# Substitutions in a minibinder against ApaG

The target was protein ApaG from a BD1-7 clade bacterium.

Target sequence: MSEPQADIEIEVETQYLENESELDQSRYVFAYNIRITNHSPMPIKLVSRYWHITDADEKVQEVNGEGVVGQQPRLEEGQSFQYTSGVILDTPAGIMEGYYDFVSDLGDVIKAPIPPFTLANPASLH

Starting binder sequence: MELSPKEYFELVNPKLAEIIRAVIEAAEKRYGPGSQSQYNFEDNPLFIRRVRELREEVARLLQ

Computed backbone of the complex, before any changes:
Amino acid sequence: MSEPQADIEIEVETQYLENESELDQSRYVFAYNIRITNHSPMPIKLVSRYWHITDADEKVQEVNGEGVVGQQPRLEEGQSFQYTSGVILDTPAGIMEGYYDFVSDLGDVIKAPIPPFTLANPASLH
Amino acid sequence: MELSPKEYFELVNPKLAEIIRAVIEAAEKRYGPGSQSQYNFEDNPLFIRRVRELREEVARLLQ
Repeated sequence: MSEPQADIEIEVETQYLENESELDQSRYVFAYNIRITNHSPMPIKLVSRYWHITDADEKVQEVNGEGVVGQQPRLEEGQSFQYTSGVILDTPAGIMEGYYDFVSDLGDVIKAPIPPFTLANPASLH
Repeated sequence: MELSPKEYFELVNPKLAEIIRAVIEAAEKRYGPGSQSQYNFEDNPLFIRRVRELREEVARLLQ
């Protein structure tokens, strides 16, 4: 098993933004916050991200982009970087997953999986 | 010192919601309702600028 969790920790918190959503237009707005921590002794730099986003109708959106929120943070041993972003779904629930690409000072590419997490309007659960 | 994602959300929630609303309104004014590419906030220049400013504000608050 690849152990990116042993070296790179990714923590996610999500929030449904009711006041920013428009249910009569099937627009459901969510925010997410991600904290990335480098537990390895090797410094790494976040280069790019990939998201695979699936809504409740199984419609898929994919995102490939440089950095996160306009930044390519460099994380030394024990350092964390935390950022907030948002996403809009056409359904009250969905799943996000993906990975970040990091590069070490030695030029190694390290792909850190982002554990799948659920986006849900609380009223839509059950 | 670093906050957990949940603690961070609790700290920034009102301003984050405001930023997201402003980005949605700007995108709909420019492109009309339903354009999904402008709702990927992480590459939106207005979102990037406002979220960077918010992160810097939080960092100063936690010194």

Nothing was assayed; all structures and effects on binding were predicted by a model.

## p.Gln38Phe

With p.Gln38Phe, the binder likely ranked above the starting design, and it became the parent. Gln38, in the loop between the binder's helices, had made no steady contact. Phe38 packed against target Ile53, Asp55, Lys59, Val60, Gln61 and Leu89, while its backbone hydrogen-bonded to Gln61, Ile88 and Asp90. Binder Tyr39 and Asn40 also gained contacts. The ring probably anchored the loop by covering aliphatic surface on the target's strands.

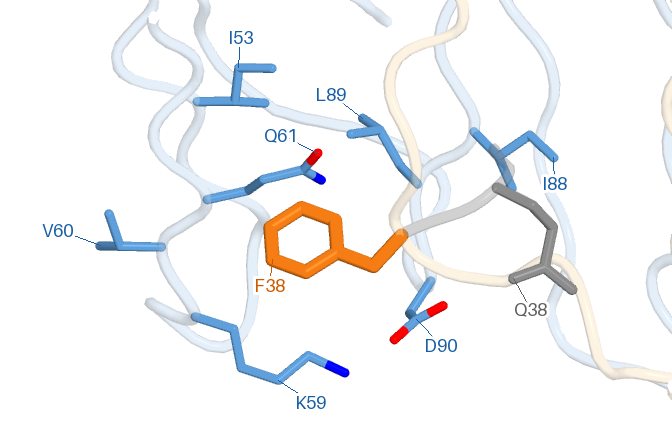
Close-up of p.Gln38Phe near target Ile53, Gln61 and Leu89, with the old binder laid onto the new pose, the old side chain gray, the new one orange and target residues blue. Throughout, dashed lines are the polar contacts of just the one model drawn; the text follows the consensus of the predictions, so the two can differ.

## p.Pro5Ala/p.Asn40Ile/p.Ile48Val

The p.Pro5Ala/p.Asn40Ile/p.Ile48Val change was predicted to be neutral for binding, and the parent was kept. Binder Ile40 gave up hydrogen bonds to target Tyr32 and Gln61 but added Trp51 to its packing against Ile53 and Val63, possibly an even trade. Ala5 only grazed the target, and Val48 preserved the contact with target Val69.

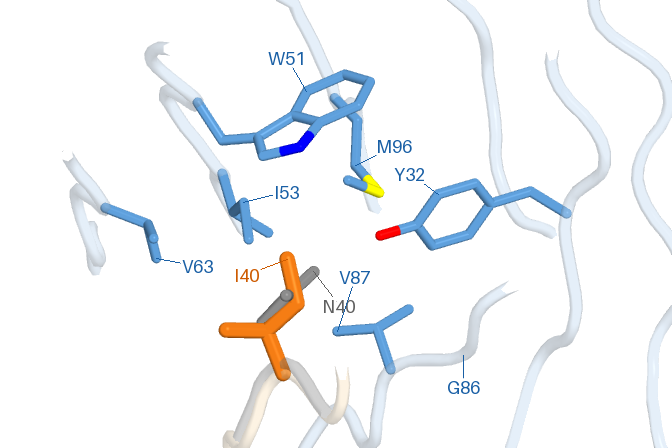
Close-up of p.Asn40Ile with target Tyr32, Trp51, Ile53 and Val63.

## p.Leu3Tyr/p.Glu28Lys/p.Arg52Gln

Carrying p.Leu3Tyr/p.Glu28Lys/p.Arg52Gln, the variant was probably a weaker binder than the parent and was set aside. Binder Tyr3 and Gln52 kept their predecessors' hydrogen bonds. In the first helix, Glu28 had formed a salt bridge with target Arg27; Lys28 put a like charge there, although it paired with target Glu22. Repulsion was a plausible but unisolated cause.

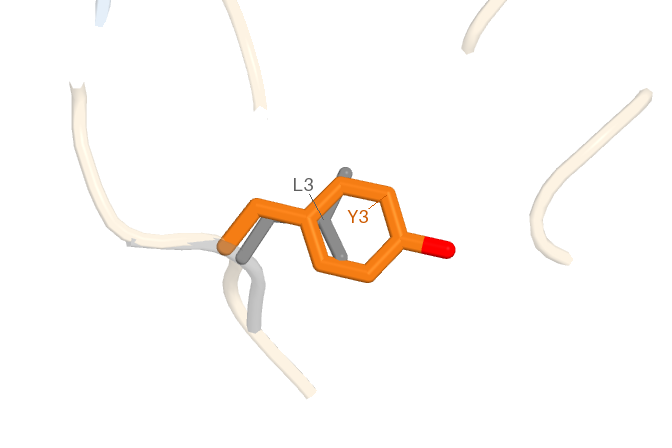
Close-up of p.Leu3Tyr, with no target residue near enough to be drawn.

## p.Val12Phe/p.Arg21Ala/p.Phe38Leu

For p.Val12Phe/p.Arg21Ala/p.Phe38Leu, the prediction was a large impairment, so the parent stayed. Binder Leu38 left the ring's site and merely brushed target Ile88, and neighboring Asn40 lost contacts. Ala21 could not maintain the salt bridge to target Glu20, while Phe12 found no steady partner. Either the loop or the lost charge pair could have been responsible.

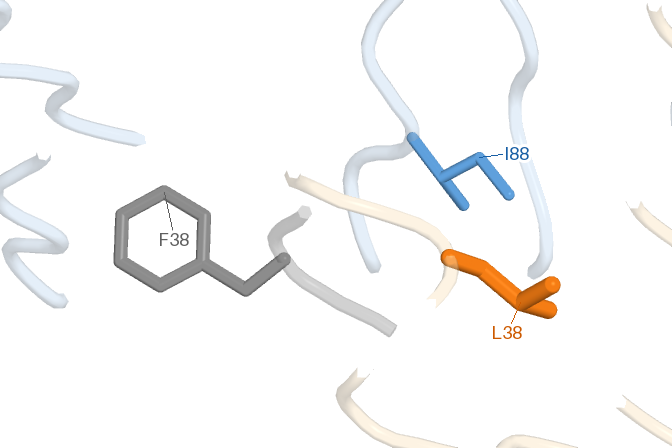
Close-up of p.Phe38Leu with target Ile88, the old binder laid onto the new pose.

## p.Lys6Phe/p.Ile24Tyr

With p.Lys6Phe/p.Ile24Tyr, the binder likely ranked far below the parent and was dropped. In the parent's first helix, Lys6 had rested against target Glu13, and Ile24 against Arg27 and Ile88. The variant could not be placed reliably on the target, so no new contacts explained whether either ring was to blame.

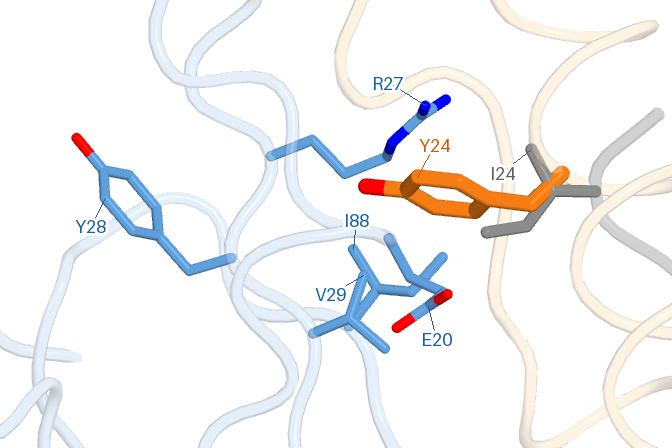
Close-up of p.Ile24Tyr near target Arg27 and Ile88, the variant laid onto the earlier design's pose.

## p.Glu2Tyr/p.Arg21Glu/p.Phe38Tyr

The p.Glu2Tyr/p.Arg21Glu/p.Phe38Tyr change was predicted to hurt binding severely and was not retained. Binder Glu21 faced target Glu20, turning attraction into likely repulsion. Tyr38 made no steady contact despite differing from phenylalanine only by a hydroxyl, and binder Tyr39 lost its backbone bond to target Ile88. Position 2 remained peripheral.

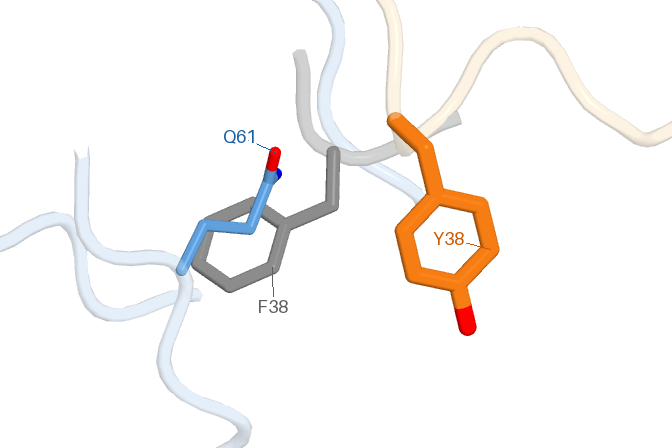
Close-up of p.Phe38Tyr with target Gln61, the old binder laid onto the new pose.

## p.Phe41Ala/p.Asp43Glu/p.Ile48Thr

Carrying p.Phe41Ala/p.Asp43Glu/p.Ile48Thr, the variant was probably a much weaker binder, and the parent stood. In the binder's loop, Ala41 kept the backbone bond to target Gly86 but lost the ring's packing on Val87 and Ile88. Glu43, longer than aspartate, lay against target Val63 instead of pairing with Arg49, so conserving charge did not conserve the salt bridge. Thr48 still met target Val69, suggesting that the loop losses mattered more.

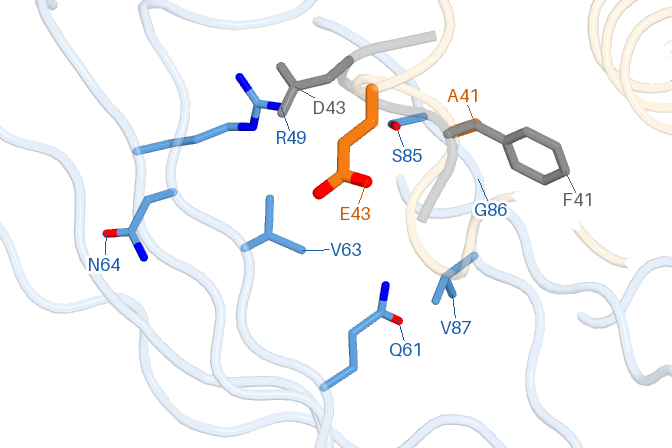
Close-up of p.Phe41Ala/p.Asp43Glu with target Arg49, Val63, Gly86 and Val87.

## p.Ser4His/p.Phe38Tyr/p.Tyr39Phe

The modelled effect of p.Ser4His/p.Phe38Tyr/p.Tyr39Phe was an impairment, and the variant was discarded. Binder Tyr38 reached target Lys59 and Gln61 but not the hydrophobic Ile53, Val60 or Leu89, perhaps because its hydroxyl resisted burial. Phe39 lacked the backbone bond to target Ile88, and His4, like serine, hardly engaged the target.

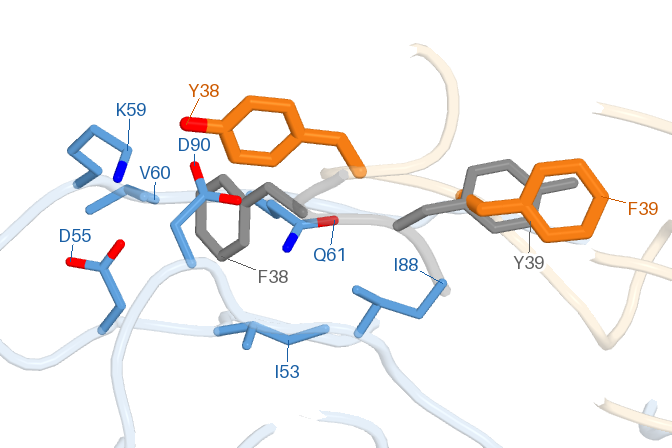
Close-up of p.Phe38Tyr/p.Tyr39Phe with target Lys59, Gln61 and Ile88.

## p.Glu2Thr/p.Phe9His/p.Phe38Trp

With p.Glu2Thr/p.Phe9His/p.Phe38Trp, the binder likely ranked alongside the parent, which was retained. Binder Trp38 only skimmed target Ile88. His9 exchanged broad packing across the target's strands for a hydrogen bond and packing at Gln15, while Thr2 settled against target Ser80 and Gln82. These gains may have compensated, but the contacts did not readily explain why losing both phenylalanines cost so little.

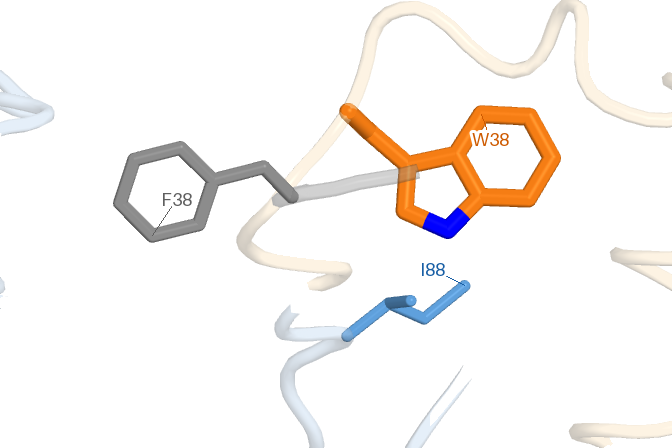
Close-up of p.Phe38Trp with target Ile88, the old binder laid onto the new pose.

## p.Ile48Val

The p.Ile48Val change alone was computed to be neutral for binding, leaving the parent in place. In the binder's second helix, either side chain packed against target Val69, although neighboring Phe47 lost its contact with that residue. Isoleucine's extra carbon was apparently dispensable.

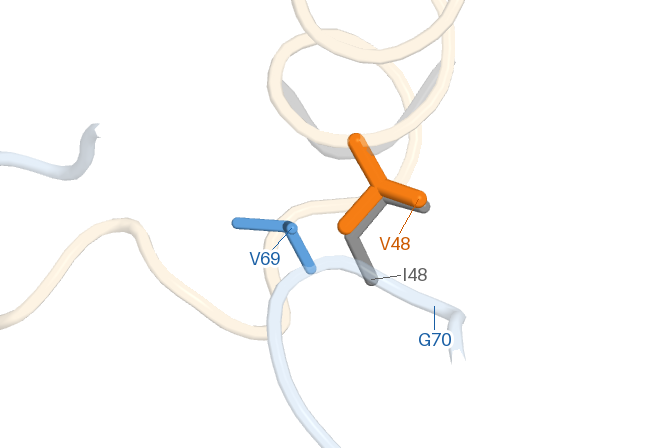
Close-up of p.Ile48Val with target Val69 and Gly70.

## p.Tyr8Arg/p.Phe38Trp/p.Phe41Tyr

Carrying p.Tyr8Arg/p.Phe38Trp/p.Phe41Tyr, the variant was probably a far weaker binder and was not pursued. No trustworthy binding arrangement emerged. In the parent, Tyr8 had packed on target Gln82 and Thr84, and Phe41 on Gly86, Val87 and Ile88. Since Trp38 had been tolerated in other company, suspicion fell on the added charge at position 8, the hydroxyl at 41, or the combination.

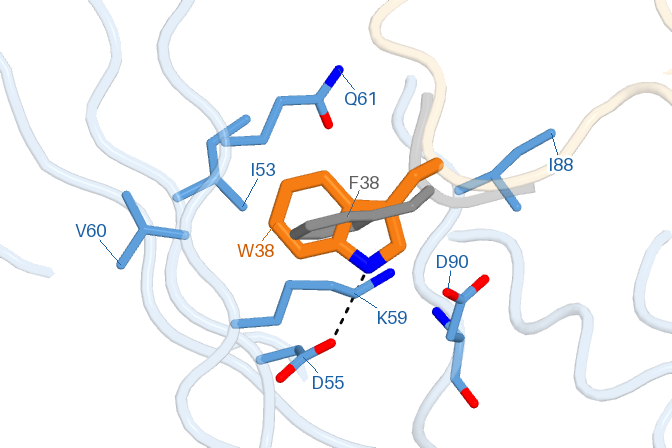
Close-up of p.Phe38Trp with target Ile53, Lys59, Gln61 and Ile88.

## p.Pro5Ala

For p.Pro5Ala alone, the prediction was no real difference, and the parent remained. At the start of the binder's first helix, Pro5 had packed on target Glu11 and Arg35. Ala5 touched them only lightly, while binder Val12 gained packing on target Thr84. The proline ring thus seemed to contribute little.

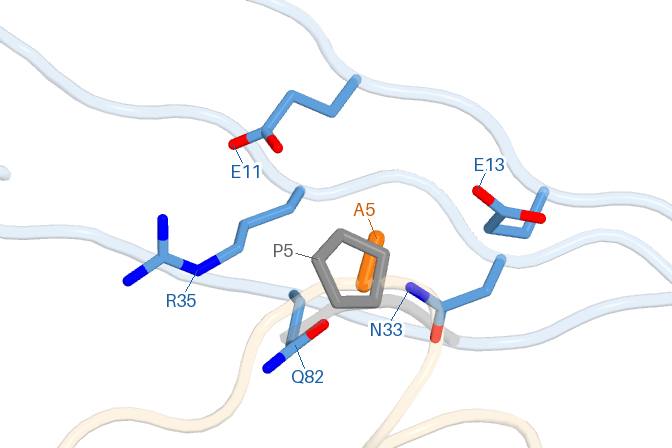
Close-up of p.Pro5Ala with target Glu11, Asn33 and Arg35.

## p.Leu3Lys/p.Arg21Lys/p.Phe38Arg

With p.Leu3Lys/p.Arg21Lys/p.Phe38Arg, the binder likely ranked far below the parent and was rejected. Binder Arg38, charged and flexible, found no stable place on the target, and Tyr39 and Asn40 lost contacts. Lys21 stayed positive yet did not bridge to target Glu20, perhaps lacking arginine's reach. Lys3 preserved the backbone bonds to target Arg35 and Gln82, which did not require leucine.

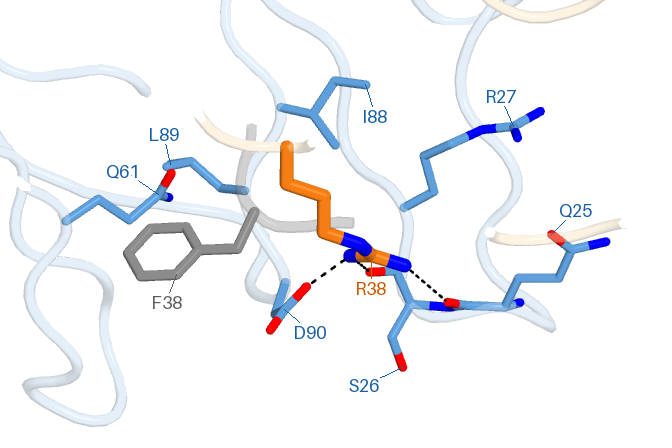
Close-up of p.Phe38Arg with target Arg27, Gln61, Ile88 and Asp90.

## p.Asn40His/p.Arg55Lys

The p.Asn40His/p.Arg55Lys change was predicted to help binding, and this variant became the parent. Binder His40 kept the hydrogen bond to target Tyr32 and extended its packing from Ile53 and Val63 to Val87, though the backbone bond to Gln61 disappeared. An imidazole can supply both a polar bond and a flat packing surface. Lys55 still bonded to the backbone of target Gln82 but left Phe81. Histidine therefore seemed the likelier contributor, though it was not tested alone.

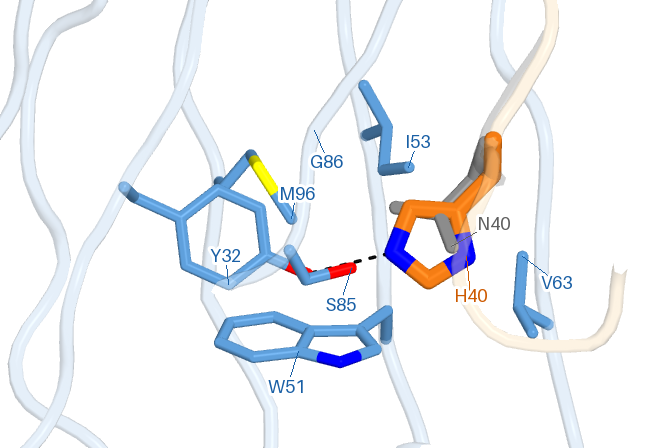
Close-up of p.Asn40His with target Tyr32, Trp51, Ile53 and Val63.

## p.Glu2Phe/p.Lys6Ile/p.Arg21Ala

Carrying p.Glu2Phe/p.Lys6Ile/p.Arg21Ala, the variant was probably a much weaker binder than the new parent, which was kept. Binder Phe2 gained packing on target Arg35 and Ser80 through Gln82, and Ile6 still met Glu13. However, Ala21 lost the salt bridge to target Glu20, and the unchanged Phe38 lost part of its packing. Added terminal contact apparently could not offset these losses.

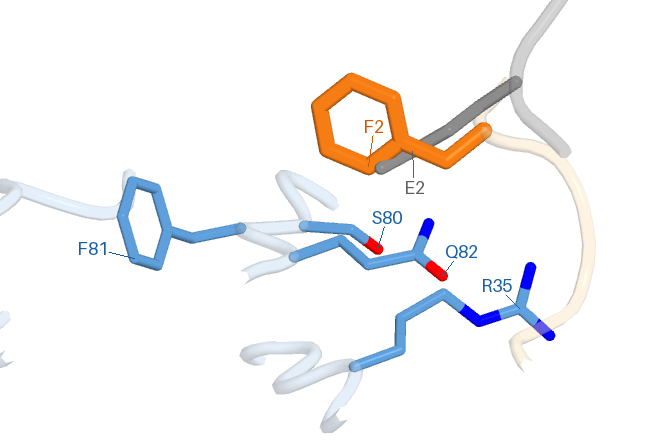
Close-up of p.Glu2Phe with target Arg35, Ser80, Phe81 and Gln82.

## p.Pro5Ser/p.Glu28Ala/p.Phe38Ile

The expected effect of p.Pro5Ser/p.Glu28Ala/p.Phe38Ile was a large impairment, so the parent stayed. Binder Ile38 retained most of the ring's packing but not its backbone bonds, and Phe41 lost its backbone bond to target Gly86. Branching close to the main chain may have disturbed the loop. Ala28 also gave up the salt bridge to target Arg27, while Ser5 traded packing for a hydrogen bond to target Asn33.

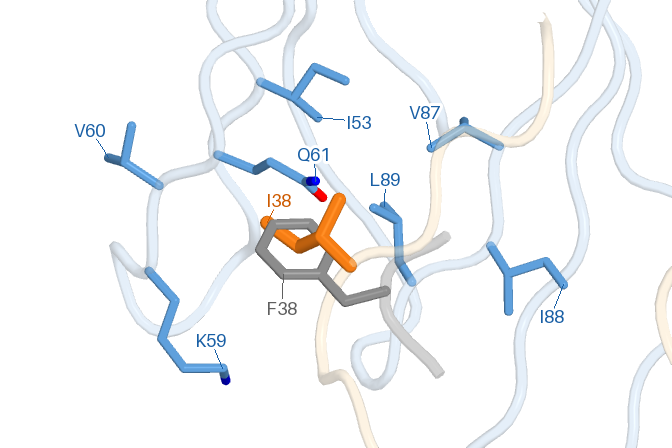
Close-up of p.Phe38Ile with target Ile53, Val60, Gln61 and Leu89.

## p.Pro5Ala/p.Asn13Leu/p.Gln36Thr

With p.Pro5Ala/p.Asn13Leu/p.Gln36Thr, the binder likely ranked above the parent and replaced it. Binder Leu13 packed on target Gln15 where asparagine had hydrogen-bonded, and nearby Leu16 gained contact with target Ala31. Thr36 remained marginal, and Ala5, previously neutral alone, packed on target Glu11 and Arg35. Leucine, which favors helices, may have seated the first helix better.

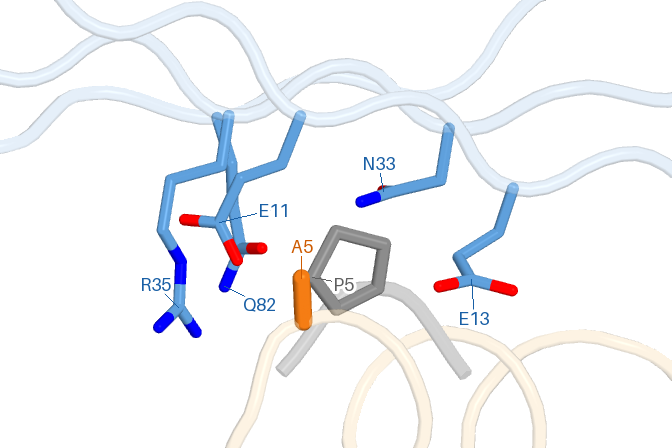
Close-up of p.Pro5Ala with target Glu11, Asn33 and Arg35.

## p.Ile24Arg/p.Ala27Ile/p.Ile48Val

The p.Ile24Arg/p.Ala27Ile/p.Ile48Val change was predicted to help binding and was carried forward. Binder Arg24 kept the packing on target Ile88 and also lay against target Arg27, despite their like charges, while binder Glu28 lost its salt bridge to that residue. Ile27 made no steady contact, and Val48, previously neutral, still met target Val69. The contacts did not account for the gain.

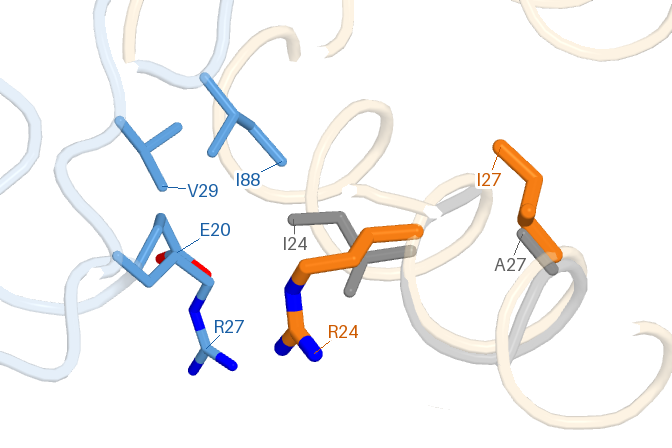
Close-up of p.Ile24Arg/p.Ala27Ile with target Glu20, Arg27, Val29 and Ile88.

## The resulting binder and the target's preferences

The best design carried p.Pro5Ala/p.Asn13Leu/p.Ile24Arg/p.Ala27Ile/p.Gln36Thr/p.Gln38Phe/p.Asn40His/p.Ile48Val/p.Arg55Lys. It was predicted to bind far better than the starting design, with a confidently modelled interface.

Final binder sequence: MELSAKEYFELVLPKLAEIIRAVREAIEKRYGPGSTSFYHFEDNPLFVRRVRELKEEVARLLQ

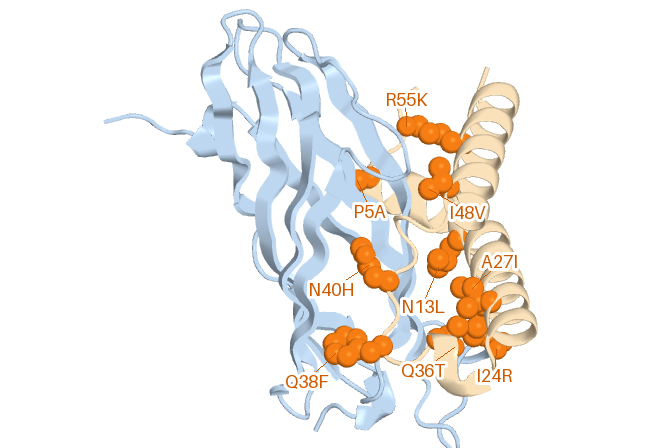
The final complex, with the target pale blue, the binder pale orange and side chains that differ from the start shown as orange spheres.

The predictions favored a binder loop held closely against the target's strands. Phenylalanine at position 38, covering target Ile53, Val60 and Leu89, gave the only isolated gain. Beside it, the favored loop had Tyr39 pairing its backbone with target Ile88, a polar ring at 40 bonding to Tyr32, Phe41 over Gly86 and Ile88, and acidic Glu42 and Asp43 facing Arg49.

Along the binder's first helix, the favored design placed aromatic or aliphatic side chains at 8, 9, 13 and 16, and arginine at 21 opposite target Glu20. Every variant replacing Arg21 was predicted to bind far worse, although each carried other substitutions. Position 5 accepted proline or alanine, and position 48 isoleucine or valine.

On the same combined evidence, the predictions argued against leucine, isoleucine, tyrosine or arginine at 38, against trimming Phe41 while lengthening Asp43, and against adding rings at both 6 and 24. Like charges needed individual judgment: Glu21 near target Glu20 and Lys28 near target Arg27 accompanied predicted losses, whereas Arg24, packed against target Arg27 and Ile88, belonged to the most favored design.